Designing a minibinder against Arthrobacter ThiS

The surface in question is an exposed stretch of beta sheet on ThiS, a thiamine biosynthesis protein from an unclassified Arthrobacter. Alanines and leucines make a greasy patch in the middle, with glutamates, glutamines and arginines around the rim. A 79-residue helical minibinder covers it, mainly with its first two helices.

The target sequence: MSFTLNGQPRNTVSVSTLKHLITELTGRELTDAGQPIDKKQLGIAVAVNAELVPRTRWVEVTIQNGDDIEILTAVQGG

The starting binder: MSKEELRKELARLLFNFIRRATEIGINTEDAIDGIGYLENDPNEVKDFGNKLLEKYEGIDDEEIKKIRKEIKEVLEKLQ

Predicted structure:
């Protein structure tokens, strides 16, 4: 399975949902509602194929072959 | 275009606005966090859009100016 993340091609063998992808990228543990366990501001927004995906849907959205995923992250130290 | 389609279009435009603003160095930390909480409620998306346009005025970037105009047009249709 392959997809694009922020314009870069990716081949994944272990990531099935947006929740899992976000945890892998950030190291942040999330609830099924997409809330960080440590309750600190997450600063992340996700769009799949140019459509915004709210945090509450991350656990149910599976990554499909050919998906174009964009992730916005807060600039640290800003 | 239905209200649901307009809401989706507005959400897409807001995401693209924030992405471009971030690319050109504007501090968008609160906007990124806020848009990640938006549900599929049209009132929430409208309120977020209005606040975003108010907070990020006067940006001298042609792509931002274009997206800003498109956001205003969709907000008018959602009125």

At the outset, the binder's first helix lays Phe15 across the target's sheet and pairs Arg19 with the target's Glu70. Its second helix sets Ile32 against the target's Leu72 and Ala74, and pairs Asp33 with the target's Arg55.

Every structure and outcome here comes from a prediction model, and nothing has been measured in the lab. A script picks the changes, all of them in the binder. Each design is built on and compared with the reference, the highest-ranked design up to that point.

What happens with Asn27Asp and Ile35Leu together? Prediction: the pair is predicted to strengthen binding, and this design becomes the reference. Loop position 27 has no lasting contact with the target either way. In the second helix, Ile35 touches the target's Leu52, while Leu35 also reaches the target's Ala45. Leucine branches farther from the backbone and generally suits helices better, which may help, though the two changes are not tested apart.

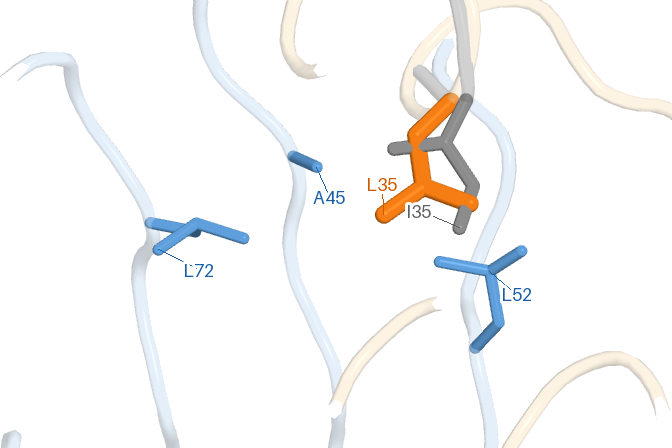
Ile35Leu beside the target's Ala45, Leu52 and Leu72, with the old side chain in gray, the new one in orange and target residues in blue. These views use one predicted model apiece and draw its polar contacts as dashes; only those that persist from model to model count as bonds in the text.

How do Arg12Lys, Phe15Tyr and Asp30Glu fare? Prediction: this design underperforms in silico and is set aside. In the first helix, Tyr15 hydrogen-bonds to the target's Glu70 but loses Phe15's contacts with the target's Ala45 and Val46. Glu30, in the second helix, gives up Asp30's hydrogen bond to the target's Gln41, and position 12 only grazes the target either way. A hydroxyl may sit poorly on this greasy patch, but the lost hydrogen bond could also matter.

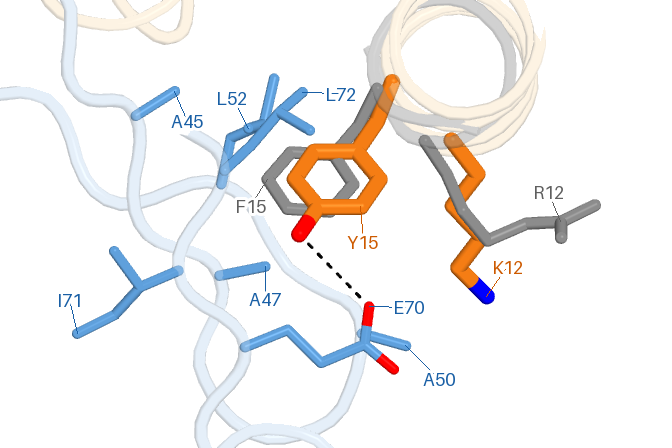
Phe15Tyr and Arg12Lys near the target's Ala45, Ala47, Ala50, Leu52, Glu70 and Leu72.

What does Asn40Glu do? Prediction: it is predicted to be neutral, so Asn40 stays. In the loop after the second helix, the asparagine brushes the target's Leu52, Pro54 and Arg57. Glutamate forms a salt bridge with that arginine, while the binder's Glu39 loses contact with the proline. Exposed salt bridges compete with water, which may be why this one brings no clear gain.

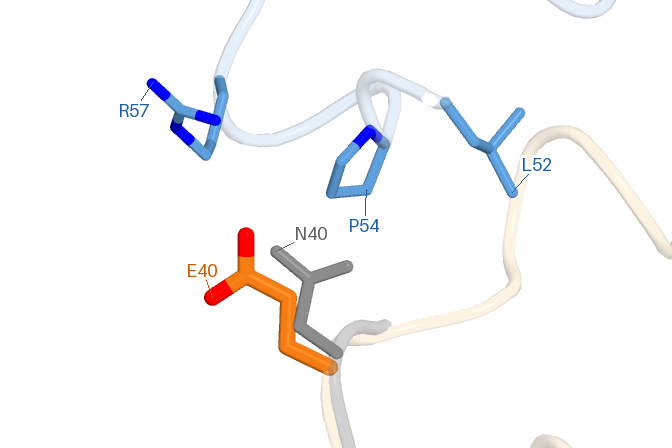
Asn40Glu beside the target's Leu52, Pro54 and Arg57.

Where does the pairing of Glu29Arg and Glu39Trp rank? Prediction: it ranks lower, and neither change is kept. Arg29, in the second helix, retains the contact with the target's Ala74 and adds Gln41, but the binder's Val-sized neighbourhood is not otherwise enlarged, and its Ile32 loses Ala74. In the loop, Trp39 gives up Glu39's hydrogen bond to the target's Thr56 and its contact with Pro54. Either set of losses could contribute.

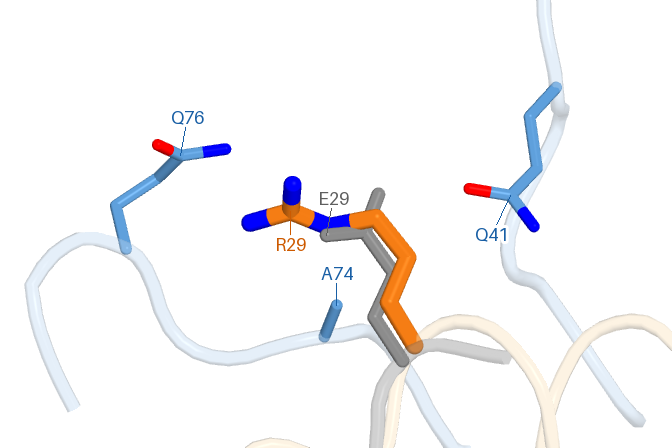
Glu29Arg near the target's Gln41, Ala74 and Gln76.

What about Tyr37Gln? Prediction: the change is predicted to be beneficial and enters the reference. Tyr37, in the second helix, lies against the target's Gln35 and Arg55 and hydrogen-bonds to both. Glutamine keeps the bond to the target's Gln35 and still leans on Arg55. The contacts do not explain the gain, although a flexible polar side chain may suit this exposed rim better than a ring.

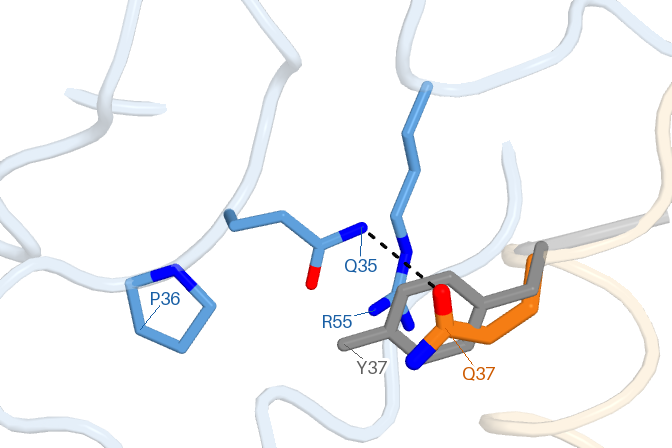
Tyr37Gln beside the target's Gln35, Pro36 and Arg55.

How does Leu35Glu compare? Prediction: it is predicted to weaken binding, so Leu35 remains. Glutamate leaves the target's Ala45 and Leu52 for Pro54 and Arg55, making a salt bridge and a backbone hydrogen bond with the arginine. The first helix gains contacts around the target's Leu52, but the binder's Phe15 loses the target's Ala45 and Val46, and its Arg19 loses Leu72. The new polar bonds apparently cannot make up for the disturbed hydrophobic core.

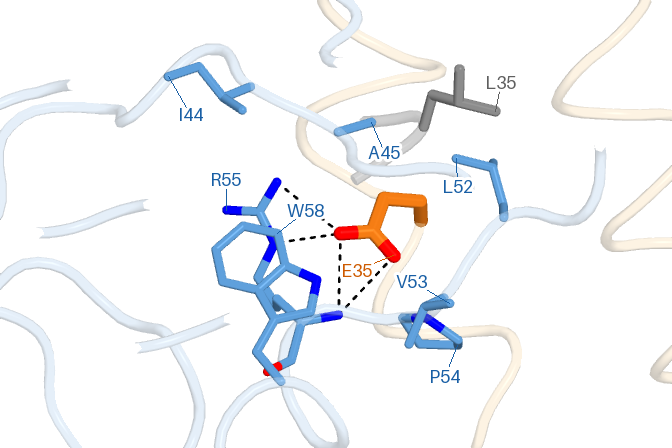
Leu35Glu among the target's Ala45, Leu52, Pro54 and Arg55.

What comes of Asn16Asp, Ile18Leu and Ile32Val? Prediction: the design scores above the reference and replaces it. In the first helix, position 16 stays clear of the target, and Leu18 touches the target's Leu72 more lightly than isoleucine does. In the second, Val32 lets go of the target's Thr73 but keeps Gly43, Ile44, Leu72 and Ala74. The binder's Arg12 now meets the target's Ala50 and forms a salt bridge with Glu70. The helices may settle more comfortably, but no single change can be credited.

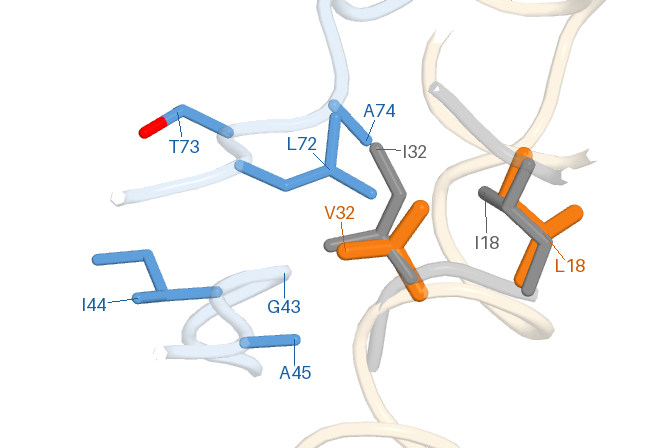
Ile32Val and Ile18Leu near the target's Gly43, Ile44, Leu72, Thr73 and Ala74.

And Thr28Phe with Glu29Ser? Prediction: this design scores far below the reference and is dropped. Thr28, in the loop before the second helix, grazes the target's Ala74, whereas phenylalanine finds no stable contact. Ser29 stays loosely near the target's Gln41, Gly43 and Ala74, losing only a faint touch with Gln76. These small differences do not account for so large a fall.

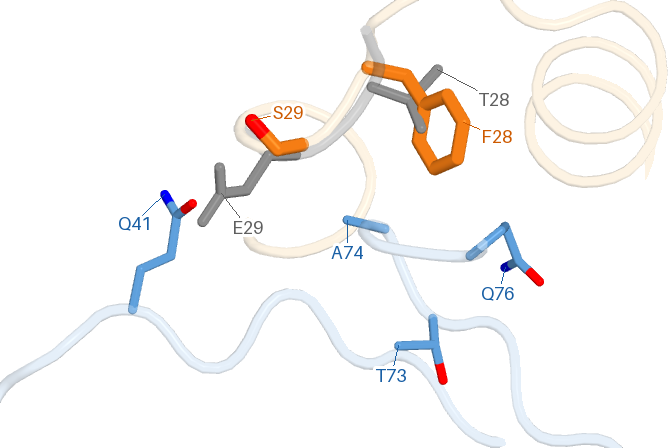
Glu29Ser and Thr28Phe near the target's Gln41, Ala74 and Gln76.

What follows from Arg19Leu, Gly25Leu and Leu35Gln? Prediction: the combination is predicted to be strongly deleterious and is discarded. The model cannot place this binder reliably, so its contacts are unknown. In the reference, Arg19 pairs with the target's Glu70 and rests on Leu72, the loop's Gly25 skims the target's Gly78, and Leu35 covers the target's Ala45 and Leu52. Losing a charge pair, restricting a loop or making the core more polar could each be responsible.

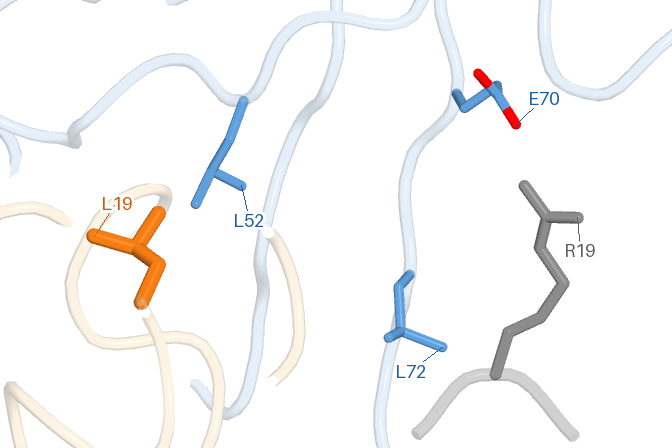
Arg19Leu near the target's Leu52, Glu70 and Leu72, with the variant laid onto the reference's pose.

How does the binder respond to Asn40Arg and Val45Thr? Prediction: it outperforms the reference in silico, and both changes carry forward. Asn40 rests on the target's Pro54. Arginine keeps that contact and adds a salt bridge to the target's Glu51 and a hydrogen bond to the backbone of Leu52, while lying against the like-charged Arg57. Its reach makes it the plausible contributor, since position 45, in the binder's third helix, stays off the target, but it is never tested alone.

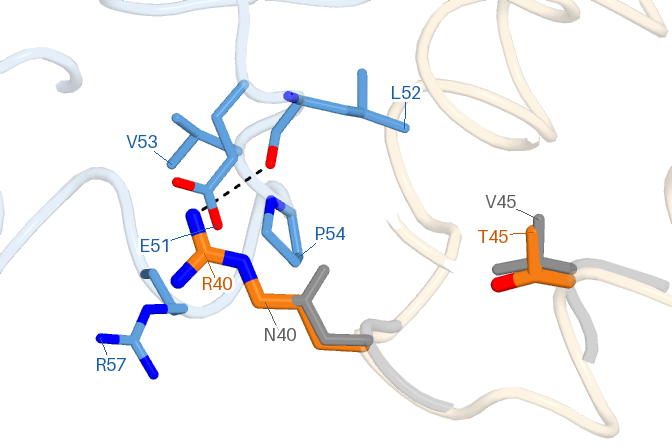
Asn40Arg and Val45Thr, shown with the target's Glu51, Leu52, Pro54 and Arg57.

What is the effect of Leu35Met? Prediction: the design ranks about level, and leucine stays. Methionine keeps the contact with the target's Leu52 and loses Ala45. This suggests that hydrophobic character matters more at position 35 than touching the alanine, and that this contact alone is unlikely to explain the earlier gain with leucine.

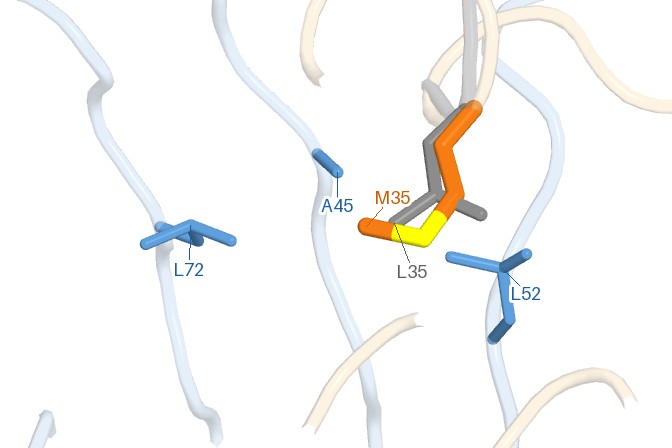
Leu35Met beside the target's Ala45, Leu52 and Leu72.

How do Arg19Leu, Thr22Ile and Glu39Trp work out? Prediction: together they are predicted to weaken binding sharply, and none is kept. Leu19 still touches the target's Leu72 but cannot pair with Glu70. Ile22, also in the first helix, meets Leu72 where threonine meets the target's Ala74. Trp39 lies against the target's Pro54 and Thr56 without glutamate's hydrogen bond, and the binder's Arg7 and Arg40 both lose their salt bridges to the target's Glu51. Added grease seems a poor trade for these polar links.

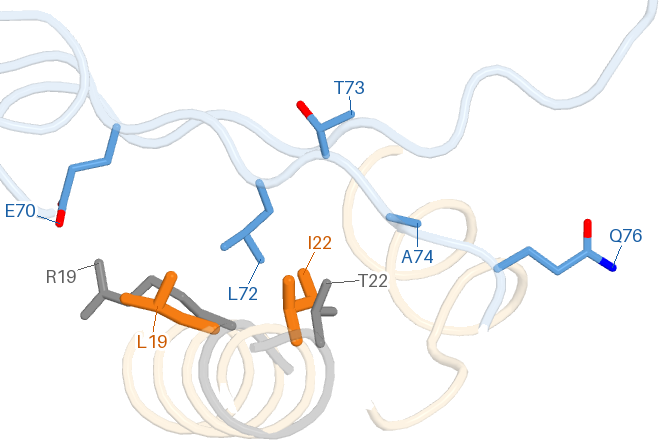
Thr22Ile and Arg19Leu near the target's Glu70, Leu72 and Ala74.

Where does Glu29Ile land? Prediction: it is predicted to leave binding essentially unchanged and is not adopted. Isoleucine keeps glutamate's contact with the target's Ala74 and adds Gln76. The negative charge therefore looks dispensable, which hints that its loss is not what hurts the earlier designs altered here.

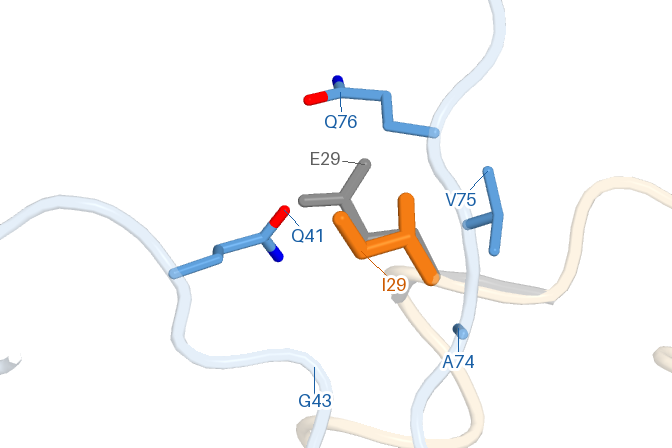
Glu29Ile near the target's Gln41, Ala74 and Gln76.

What about Leu18Met? Prediction: it scores on a par with the reference, which stands. Both side chains only brush the target's Leu72, so this first-helix position seems to accept either hydrophobic shape.

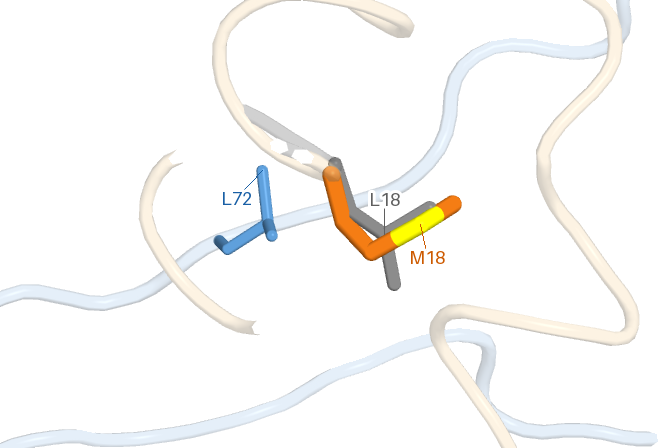
Leu18Met beside the target's Leu72.

How does Leu38Ile do? Prediction: the change is predicted to be neutral, and Leu38 is retained. From the loop after the second helix, either isomer sits against the target's Leu52, and the branching appears to matter little.

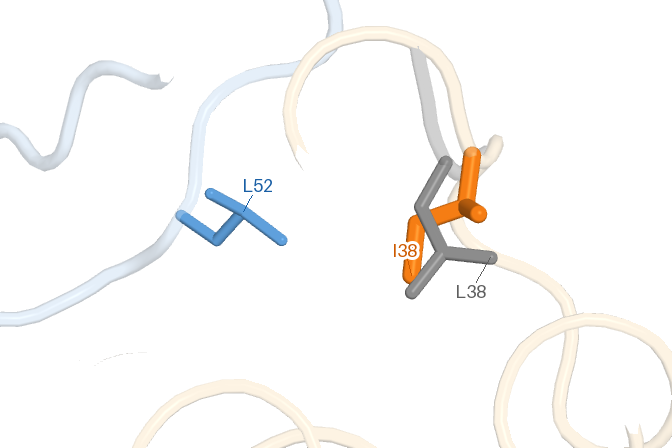
Leu38Ile beside the target's Leu52.

What do Arg19Tyr, Gly36Ile and Leu38Met bring? Prediction: the design ranks far lower and is set aside. No trustworthy placement emerges, so only the old contacts are known. Tyrosine cannot reproduce Arg19's salt bridge with the target's Glu70. Gly36, in the second helix, makes a backbone-to-backbone hydrogen bond with the target's Arg55, a close approach that isoleucine might obstruct. Methionine could plausibly preserve Leu38's contact with the target's Leu52, but the effects cannot be separated.

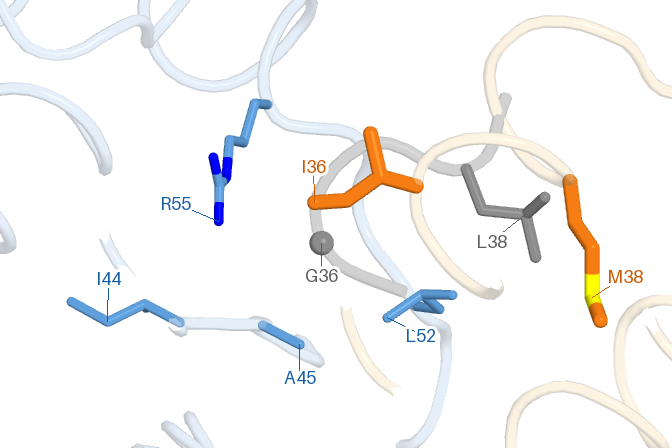
Gly36Ile and Leu38Met near the target's Ile44, Ala45, Leu52 and Arg55, with the variant laid onto the reference's pose.

The best design overall carries Asn16Asp, Ile18Leu, Asn27Asp, Ile32Val, Ile35Leu, Tyr37Gln, Asn40Arg and Val45Thr. It ranks far above the starting binder in silico, and its modelled interface is confident.

The final sequence: MSKEELRKELARLLFDFLRRATEIGIDTEDAVDGLGQLERDPNETKDFGNKLLEKYEGIDDEEIKKIRKEIKEVLEKLQ

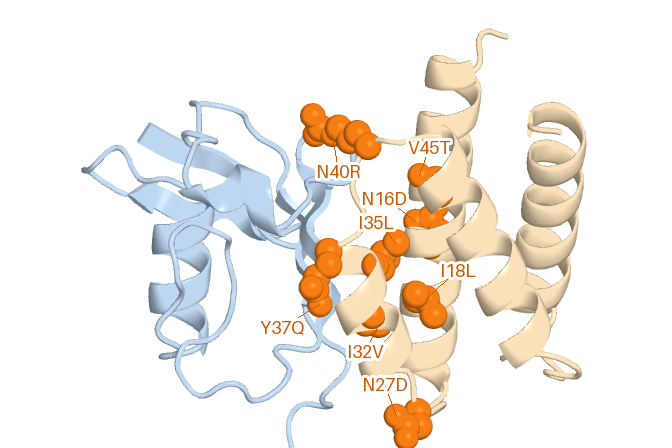
The whole final complex, with the target in pale blue, the binder in pale orange and side chains that differ from the start as orange spheres.

The predictions favor a hydrophobic center on the binder: Phe15 over the target's sheet, a compact Val32 by the target's Gly43 and Leu72, and leucine or methionine at 35 and leucine or isoleucine at 38 against the target's Leu52. Around it they favor polar partners for the rim. The binder's Arg19 pairs with the target's Glu70, Arg7 and Arg40 with Glu51, and Asp33 with Arg55, while its Asp30, Gln37 and Glu39 hydrogen-bond to the target's Gln41, Gln35 and Thr56. Binder positions 18 and 29 allow some variation.

The clearest thing to avoid is a negative charge at binder position 35. The predictions also lean against replacing Arg19, adding a hydroxyl to Phe15, and putting bulky side chains at 28, 36 or 39, although each of those warnings rests on designs with several changes at once.